The target is a coat protein from Leviviricetes, a class of RNA viruses that infect bacteria. Its sequence, possibly a single domain, is: MLGNTLTFTVNGSAVTLTRIRDDNYSSEYRLRTTTDEYRAFVRNSNYADKKRPGRSVDRHQIEFTREVFPVAPATVSFIRKSYLTLENDKGDSVTEPVFMASALCNAATASTNALLTSVINNEA

The binder is a nanobody that starts as: EVQLVESGGGQVETGGSLRLSCQASGSTSSIDVTAWFRQRPGKEREFVATILIKSGSATYGSSVKGRFTISRDNAKSTVYLQMNSLKPEDTAVYYCYADNYKDFSWGQGTQVTVSS

Positions are numbered sequentially along each chain, without an antibody numbering scheme. The target's site is mostly strand, including T16, T18 to R21 and R30 to R32, with N4 and T33 in loops. The binder meets it with both its framework and its variable loops, the CDRs. Every structure and outcome here is computed, not measured.

Each step substitutes binder residues in the current lead, the best design so far, and is compared with it.

Problem: Categorise Y to K at position 101, in CDR3: affinity-enhancing, affinity-reducing or affinity-neutral.

Solution: Affinity-reducing, as predicted. Y101 rests against the target's R21, and the lysine variant has no reliable modelled pose. Adjacent positive charges may contribute, though the cause is uncertain.

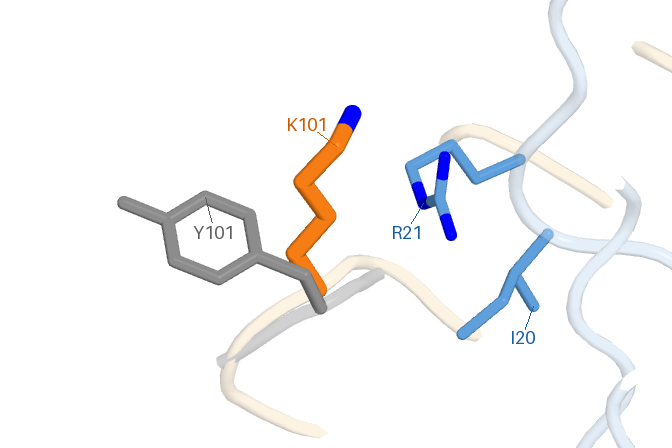
Y to K at position 101 near target I20 and R21, with the old side chain gray, the new one orange and the target's residues blue. In every panel, a dashed line is a polar contact in that particular model; the description keeps to bonds found in a majority of the models.

Problem: What do D to E at position 32 (CDR1) and F to Y at position 104 (CDR3) do to binding?

Solution: They strengthen predicted binding, and both carry forward. Residue 32 only grazes target I20 either way. Y104 still lies against target R32 and T33 and adds a hydrogen bond to the T33 backbone, plausibly through its hydroxyl. Neither substitution can take sole credit.

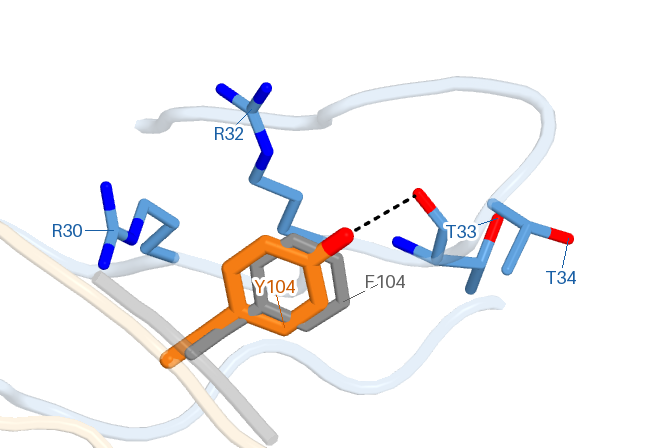
F to Y at position 104, with target R30, R32, T33 and T34.

Problem: Tag A to G at position 35 (CDR1) plus A to T at position 58 (CDR2): better, worse or tie.

Solution: Far better in the model, making this the current lead. Residue 35 loses its faint contact with target T18, while 58 still brushes target N4. Elsewhere, the binder's F47 and Y97 settle against T18, with Y97 hydrogen-bonding to it. Y97 leaves target L31 and R32, and the binder's D103 loses a backbone bond to target R30. Removing a methyl may make room around T18, but the pair is not separated.

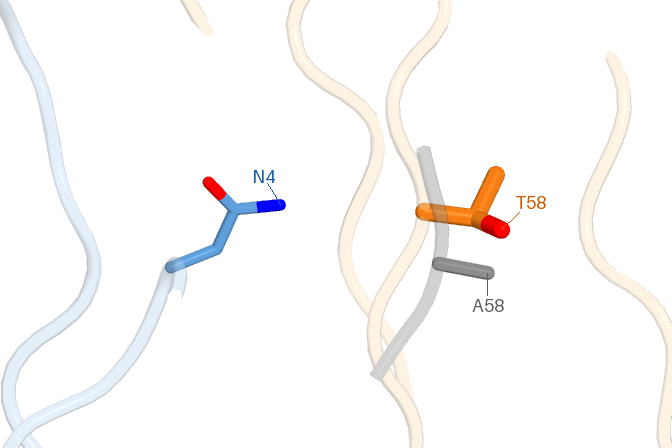
A to T at position 58, with target N4.

Problem: True or false: T to I at position 50 (CDR2) plus Y to S at position 101 would boost affinity.

Solution: False; predicted affinity falls sharply. I50 reaches target N4 and T5 as well as T18. S101 keeps a backbone bond to target R30 but loses the tyrosine's contacts with I20 and R21. The binder gains contacts at target L31 and T33, yet its V33, F47 and L52 lose theirs with I20, T18 and R19, suggesting a less favorable seating.

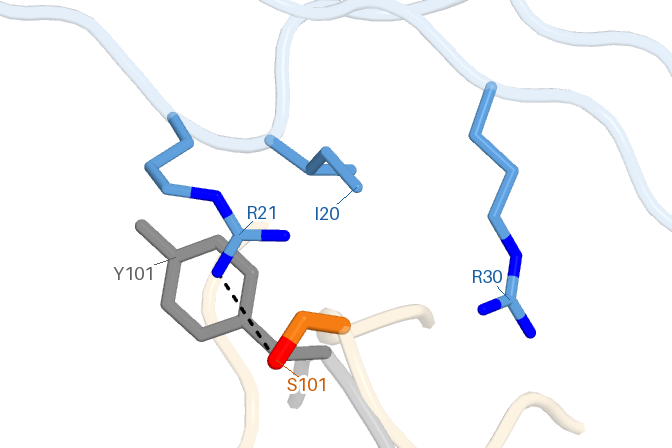
Y to S at position 101, with target I20, R21 and R30.

Problem: Categorise Y to L at position 104.

Solution: Strongly affinity-reducing in the prediction, with no dependable pose. In the current lead, Y104 spreads across target R30, L31 and R32. Leucine probably cannot replace that broad, flat ring.

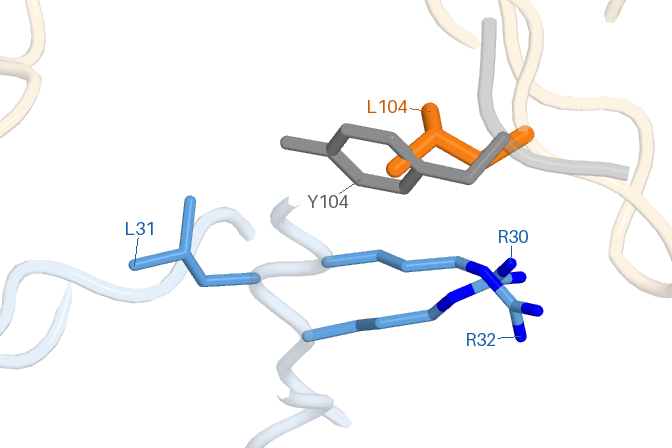
Y to L at position 104, with target R30, L31 and R32.

Problem: What do S to Q at position 57 (CDR2) and Y to I at position 101 do to binding?

Solution: They weaken modelled binding. Q57 preserves the hydrogen bond to target N4. I101 keeps contact with target R21 and R30 but loses both packing and a hydrogen bond at I20. Either substitution could be responsible.

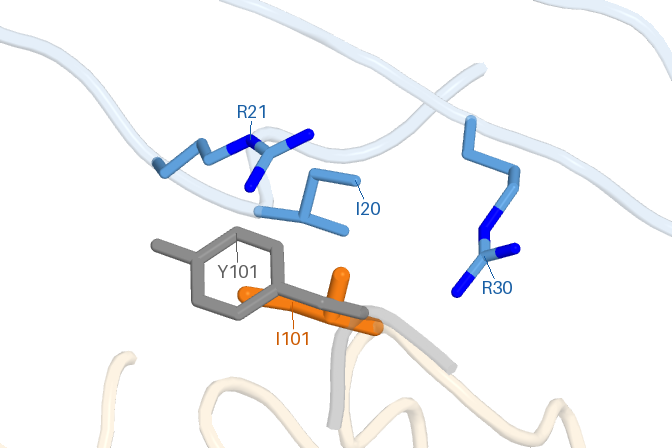
Y to I at position 101, with target I20, R21 and R30.

Problem: Tag Y to M at position 97 (CDR3) plus Y to W at position 101.

Solution: Far worse by prediction, and no trustworthy pose emerges. Methionine lacks the ring and hydroxyl that Y97 offers target T18, and tryptophan adds bulk near target I20 and R21. Their effects cannot be separated.

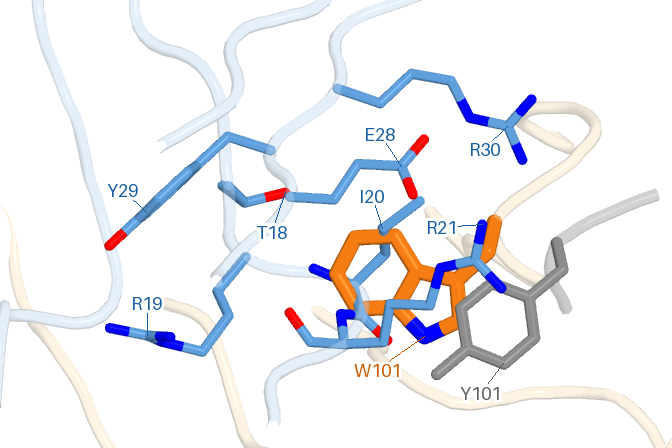
Y to W at position 101, laid onto the earlier design's pose, with target T18 to R21 and E28 to R30.

Problem: True or false: V to L at position 33 (CDR1) would boost affinity.

Solution: False; expected affinity drops steeply, and the pose becomes uncertain. The binder's V33 nestles against target I20. Leucine is also hydrophobic but longer and differently branched, so shape probably matters here.

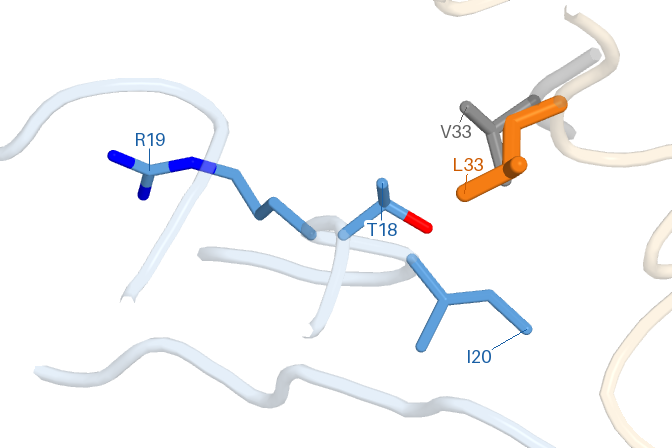
V to L at position 33, with target T18, R19 and I20.

Problem: Categorise L to D at position 52 (CDR2) plus Y to K at position 101.

Solution: Strongly affinity-reducing, as computed, with no settled pose. L52 lies against target N4 and R19. Aspartate might seem to suit an arginine, but it is short and costly to strip of water. The lysine's share of the loss is unknown.

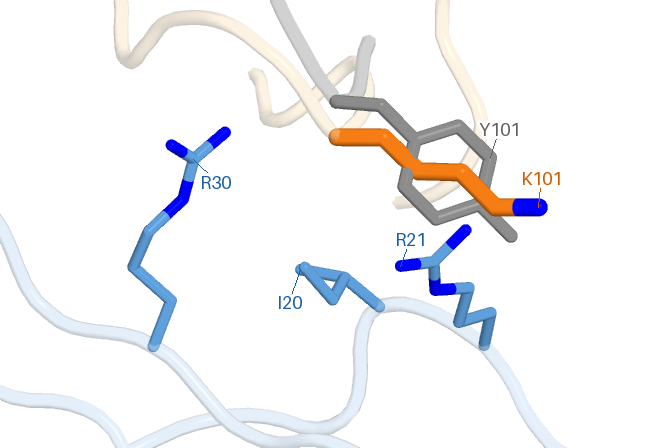
Y to K at position 101, laid onto the earlier design's pose, with target I20, R21 and R30.

Problem: What do T to Y at position 50 and D to E at position 103 (CDR3) do to binding?

Solution: They greatly weaken predicted binding and leave no credible pose. T50 sits against target T18, where a large ring may not fit. D103 only skims target R30, but its substitution could also contribute.

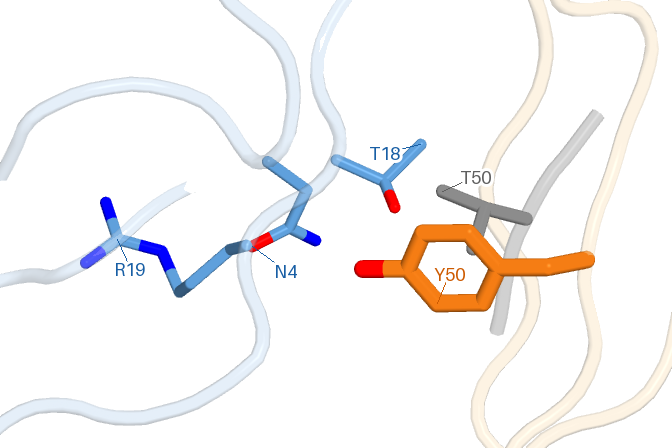
T to Y at position 50, with target N4, T18 and R19.

Problem: Tag L to D at position 52 plus T to Y at position 58.

Solution: Far worse in the model, without a reliable pose. Leucine's packing surface for target N4 and R19 is removed, and residue 58, on the fringe of N4, grows bulky. Two poor results now cast suspicion on D52, though neither isolates it.

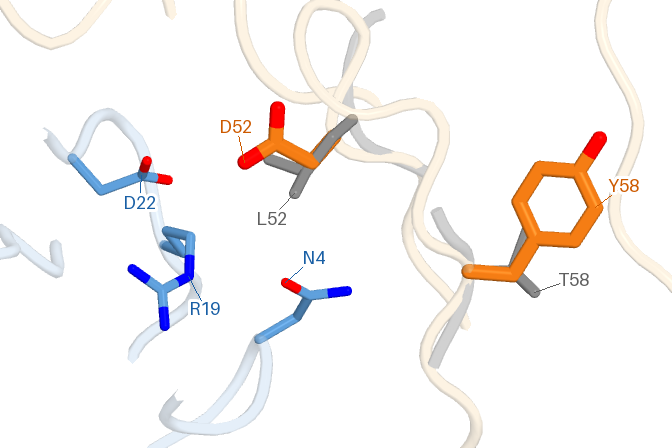
L to D at position 52 and T to Y at position 58, laid onto the earlier design's pose, with target N4, R19 and D22.

Problem: True or false: Y to K at position 101 plus Y to F at position 104 would boost affinity.

Solution: False; predicted affinity stays about level, so the lead stands. F104 covers target R30 to R32 as tyrosine does, suggesting that the ring matters more than the hydroxyl. K101 lies against target I20 and R21 despite the like charge, so its effect seems to depend on context. The binder's V33 leaves I20, while its K102 and D103 gain backbone bonds to R30, perhaps compensating.

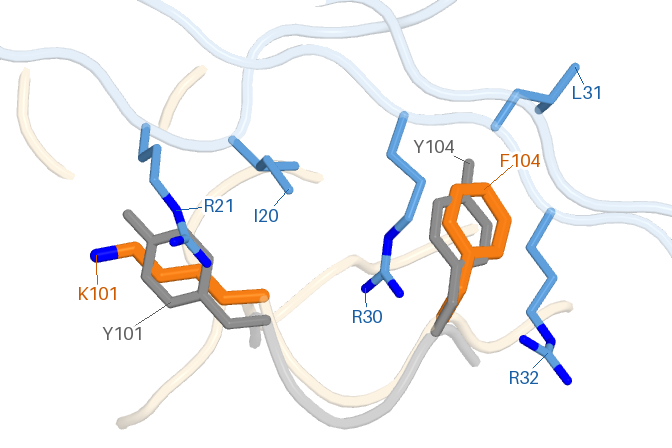
Y to K at position 101 and Y to F at position 104, with target I20, R21, R30, L31 and R32.

Problem: Categorise Y to G at position 101.

Solution: About affinity-neutral by prediction, and not carried forward. Glycine makes only glancing contacts, but the binder's D99 now presses against target R30 and its K102 adds a backbone bond there. The loop can apparently compensate for losing this ring.

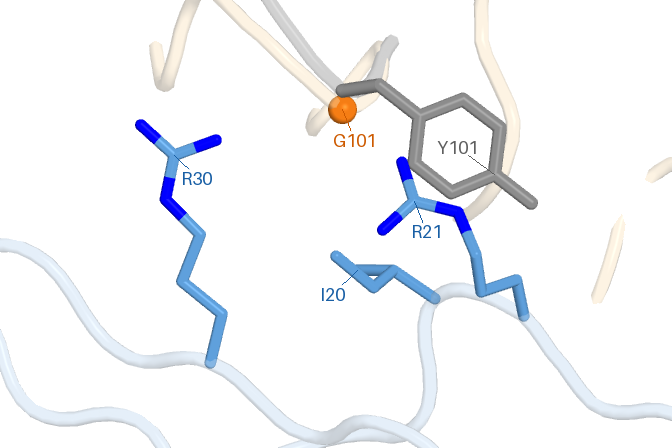
Y to G at position 101, with target I20, R21 and R30.

Problem: What does L to Q at position 52 do to binding?

Solution: It strengthens modelled binding and joins the current lead. Q52 retains the packing against target N4 and R19 and adds a hydrogen bond to the R19 backbone. Its neutral amide probably supplies the reach and hydrogen-bond donor that aspartate lacks.

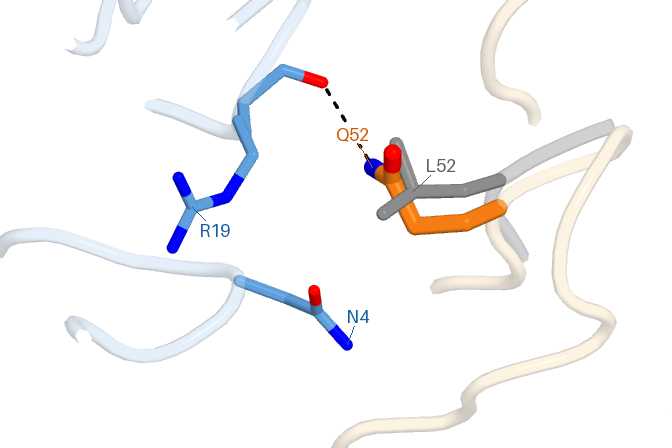
L to Q at position 52, with target N4 and R19.

Problem: Tag S to P at position 57 plus T to I at position 58.

Solution: Far worse, as predicted. P57 now bonds to target N4 through its backbone, and I58 remains peripheral. These contacts hardly explain so large a loss, though proline may strain the loop.

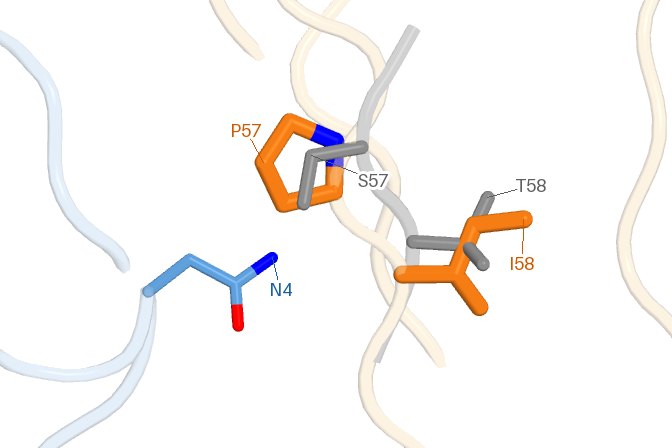
S to P at position 57 and T to I at position 58, with target N4.

Problem: True or false: N to T at position 100 (CDR3) plus Y to E at position 104 would boost affinity.

Solution: False; computed affinity plunges, and no convincing pose remains. N100 only grazes target I20. Glutamate offers a charge to target R30 and R32 but removes the ring, which is the likelier culprit given the leucine result.

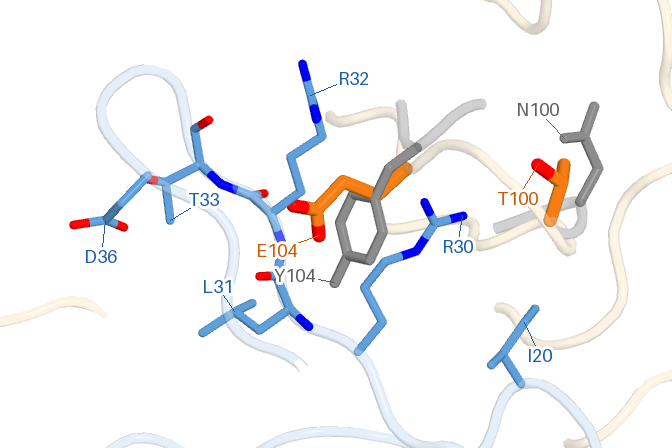
Y to E at position 104 and N to T at position 100, laid onto the earlier design's pose, with target I20, R30 to T33 and D36.

Problem: Categorise D to E at position 99 (CDR3).

Solution: Strongly affinity-reducing in the model, with the pose unresolved. D99 touches target I20 and forms a salt bridge with R30. Glutamate keeps the charge, so its extra length probably spoils the fit.

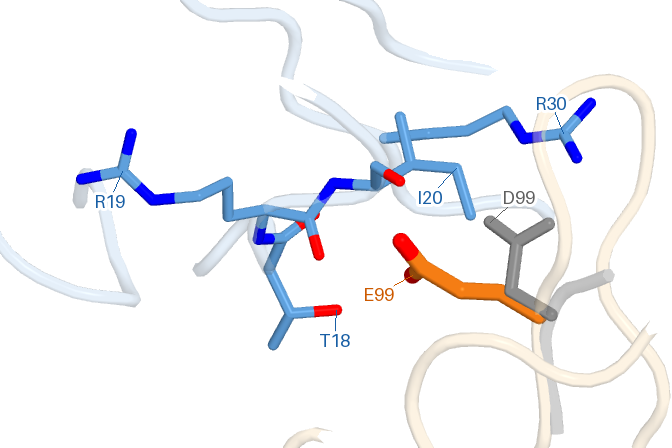
D to E at position 99, laid onto the earlier design's pose, with target T18, R19, I20 and R30.

Problem: What do S to L at position 57 and Y to L at position 97 do to binding?

Solution: They severely weaken predicted binding, leaving no dependable pose. Leucine side chains cannot make the hydrogen bonds from S57 to target N4 or from Y97 to target T18. Either loss may matter.

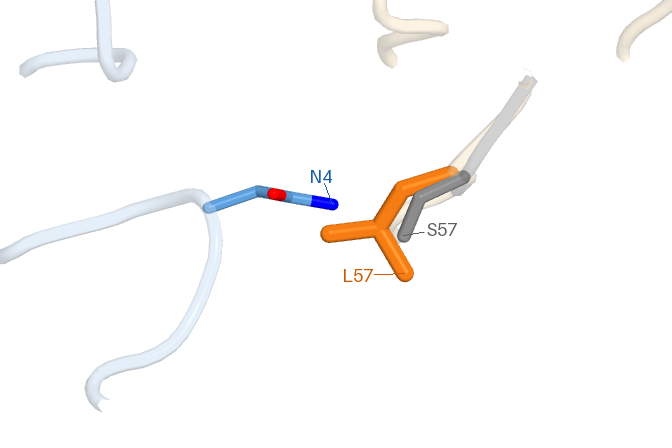
S to L at position 57, laid onto the earlier design's pose, with target N4.

The best design overall carries D to E at position 32, A to G at 35, L to Q at 52, A to T at 58 and F to Y at 104. It is predicted to bind far better than the start, with a confidently modelled interface. Its sequence is: EVQLVESGGGQVETGGSLRLSCQASGSTSSIEVTGWFRQRPGKEREFVATIQIKSGSTTYGSSVKGRFTISRDNAKSTVYLQMNSLKPEDTAVYYCYADNYKDYSWGQGTQVTVSS

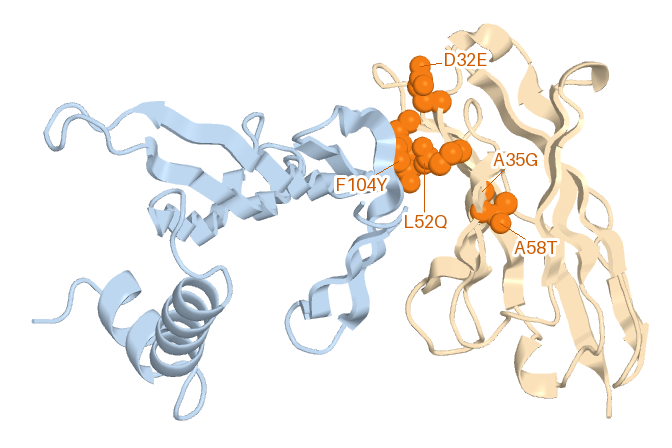
The final complex, with the target pale blue, the binder pale orange and the side chains that differ from the start as orange spheres.

Against this target, the predictions favor a close fit around its T18 and I20, made by the binder's V33, F47, T50 and Y97. They favor a short acid at 99 for target R30, an aromatic ring at 104 across R30 to R32, and a neutral amide at 52 for the R19 backbone. The binder's S57 and T59 hydrogen-bond to target N4, while its framework F37 and W106 cover L31. Y101 ends up hydrogen-bonding to target R21 and E28, though glycine is tolerated there in an earlier lead.

The clearest things to avoid are lengthening V33 or D99 and removing the ring at 104. On the weaker evidence of paired substitutions, the predictions also discourage bulk at 50, aspartate at 52, proline or leucine at 57, and replacing Y97.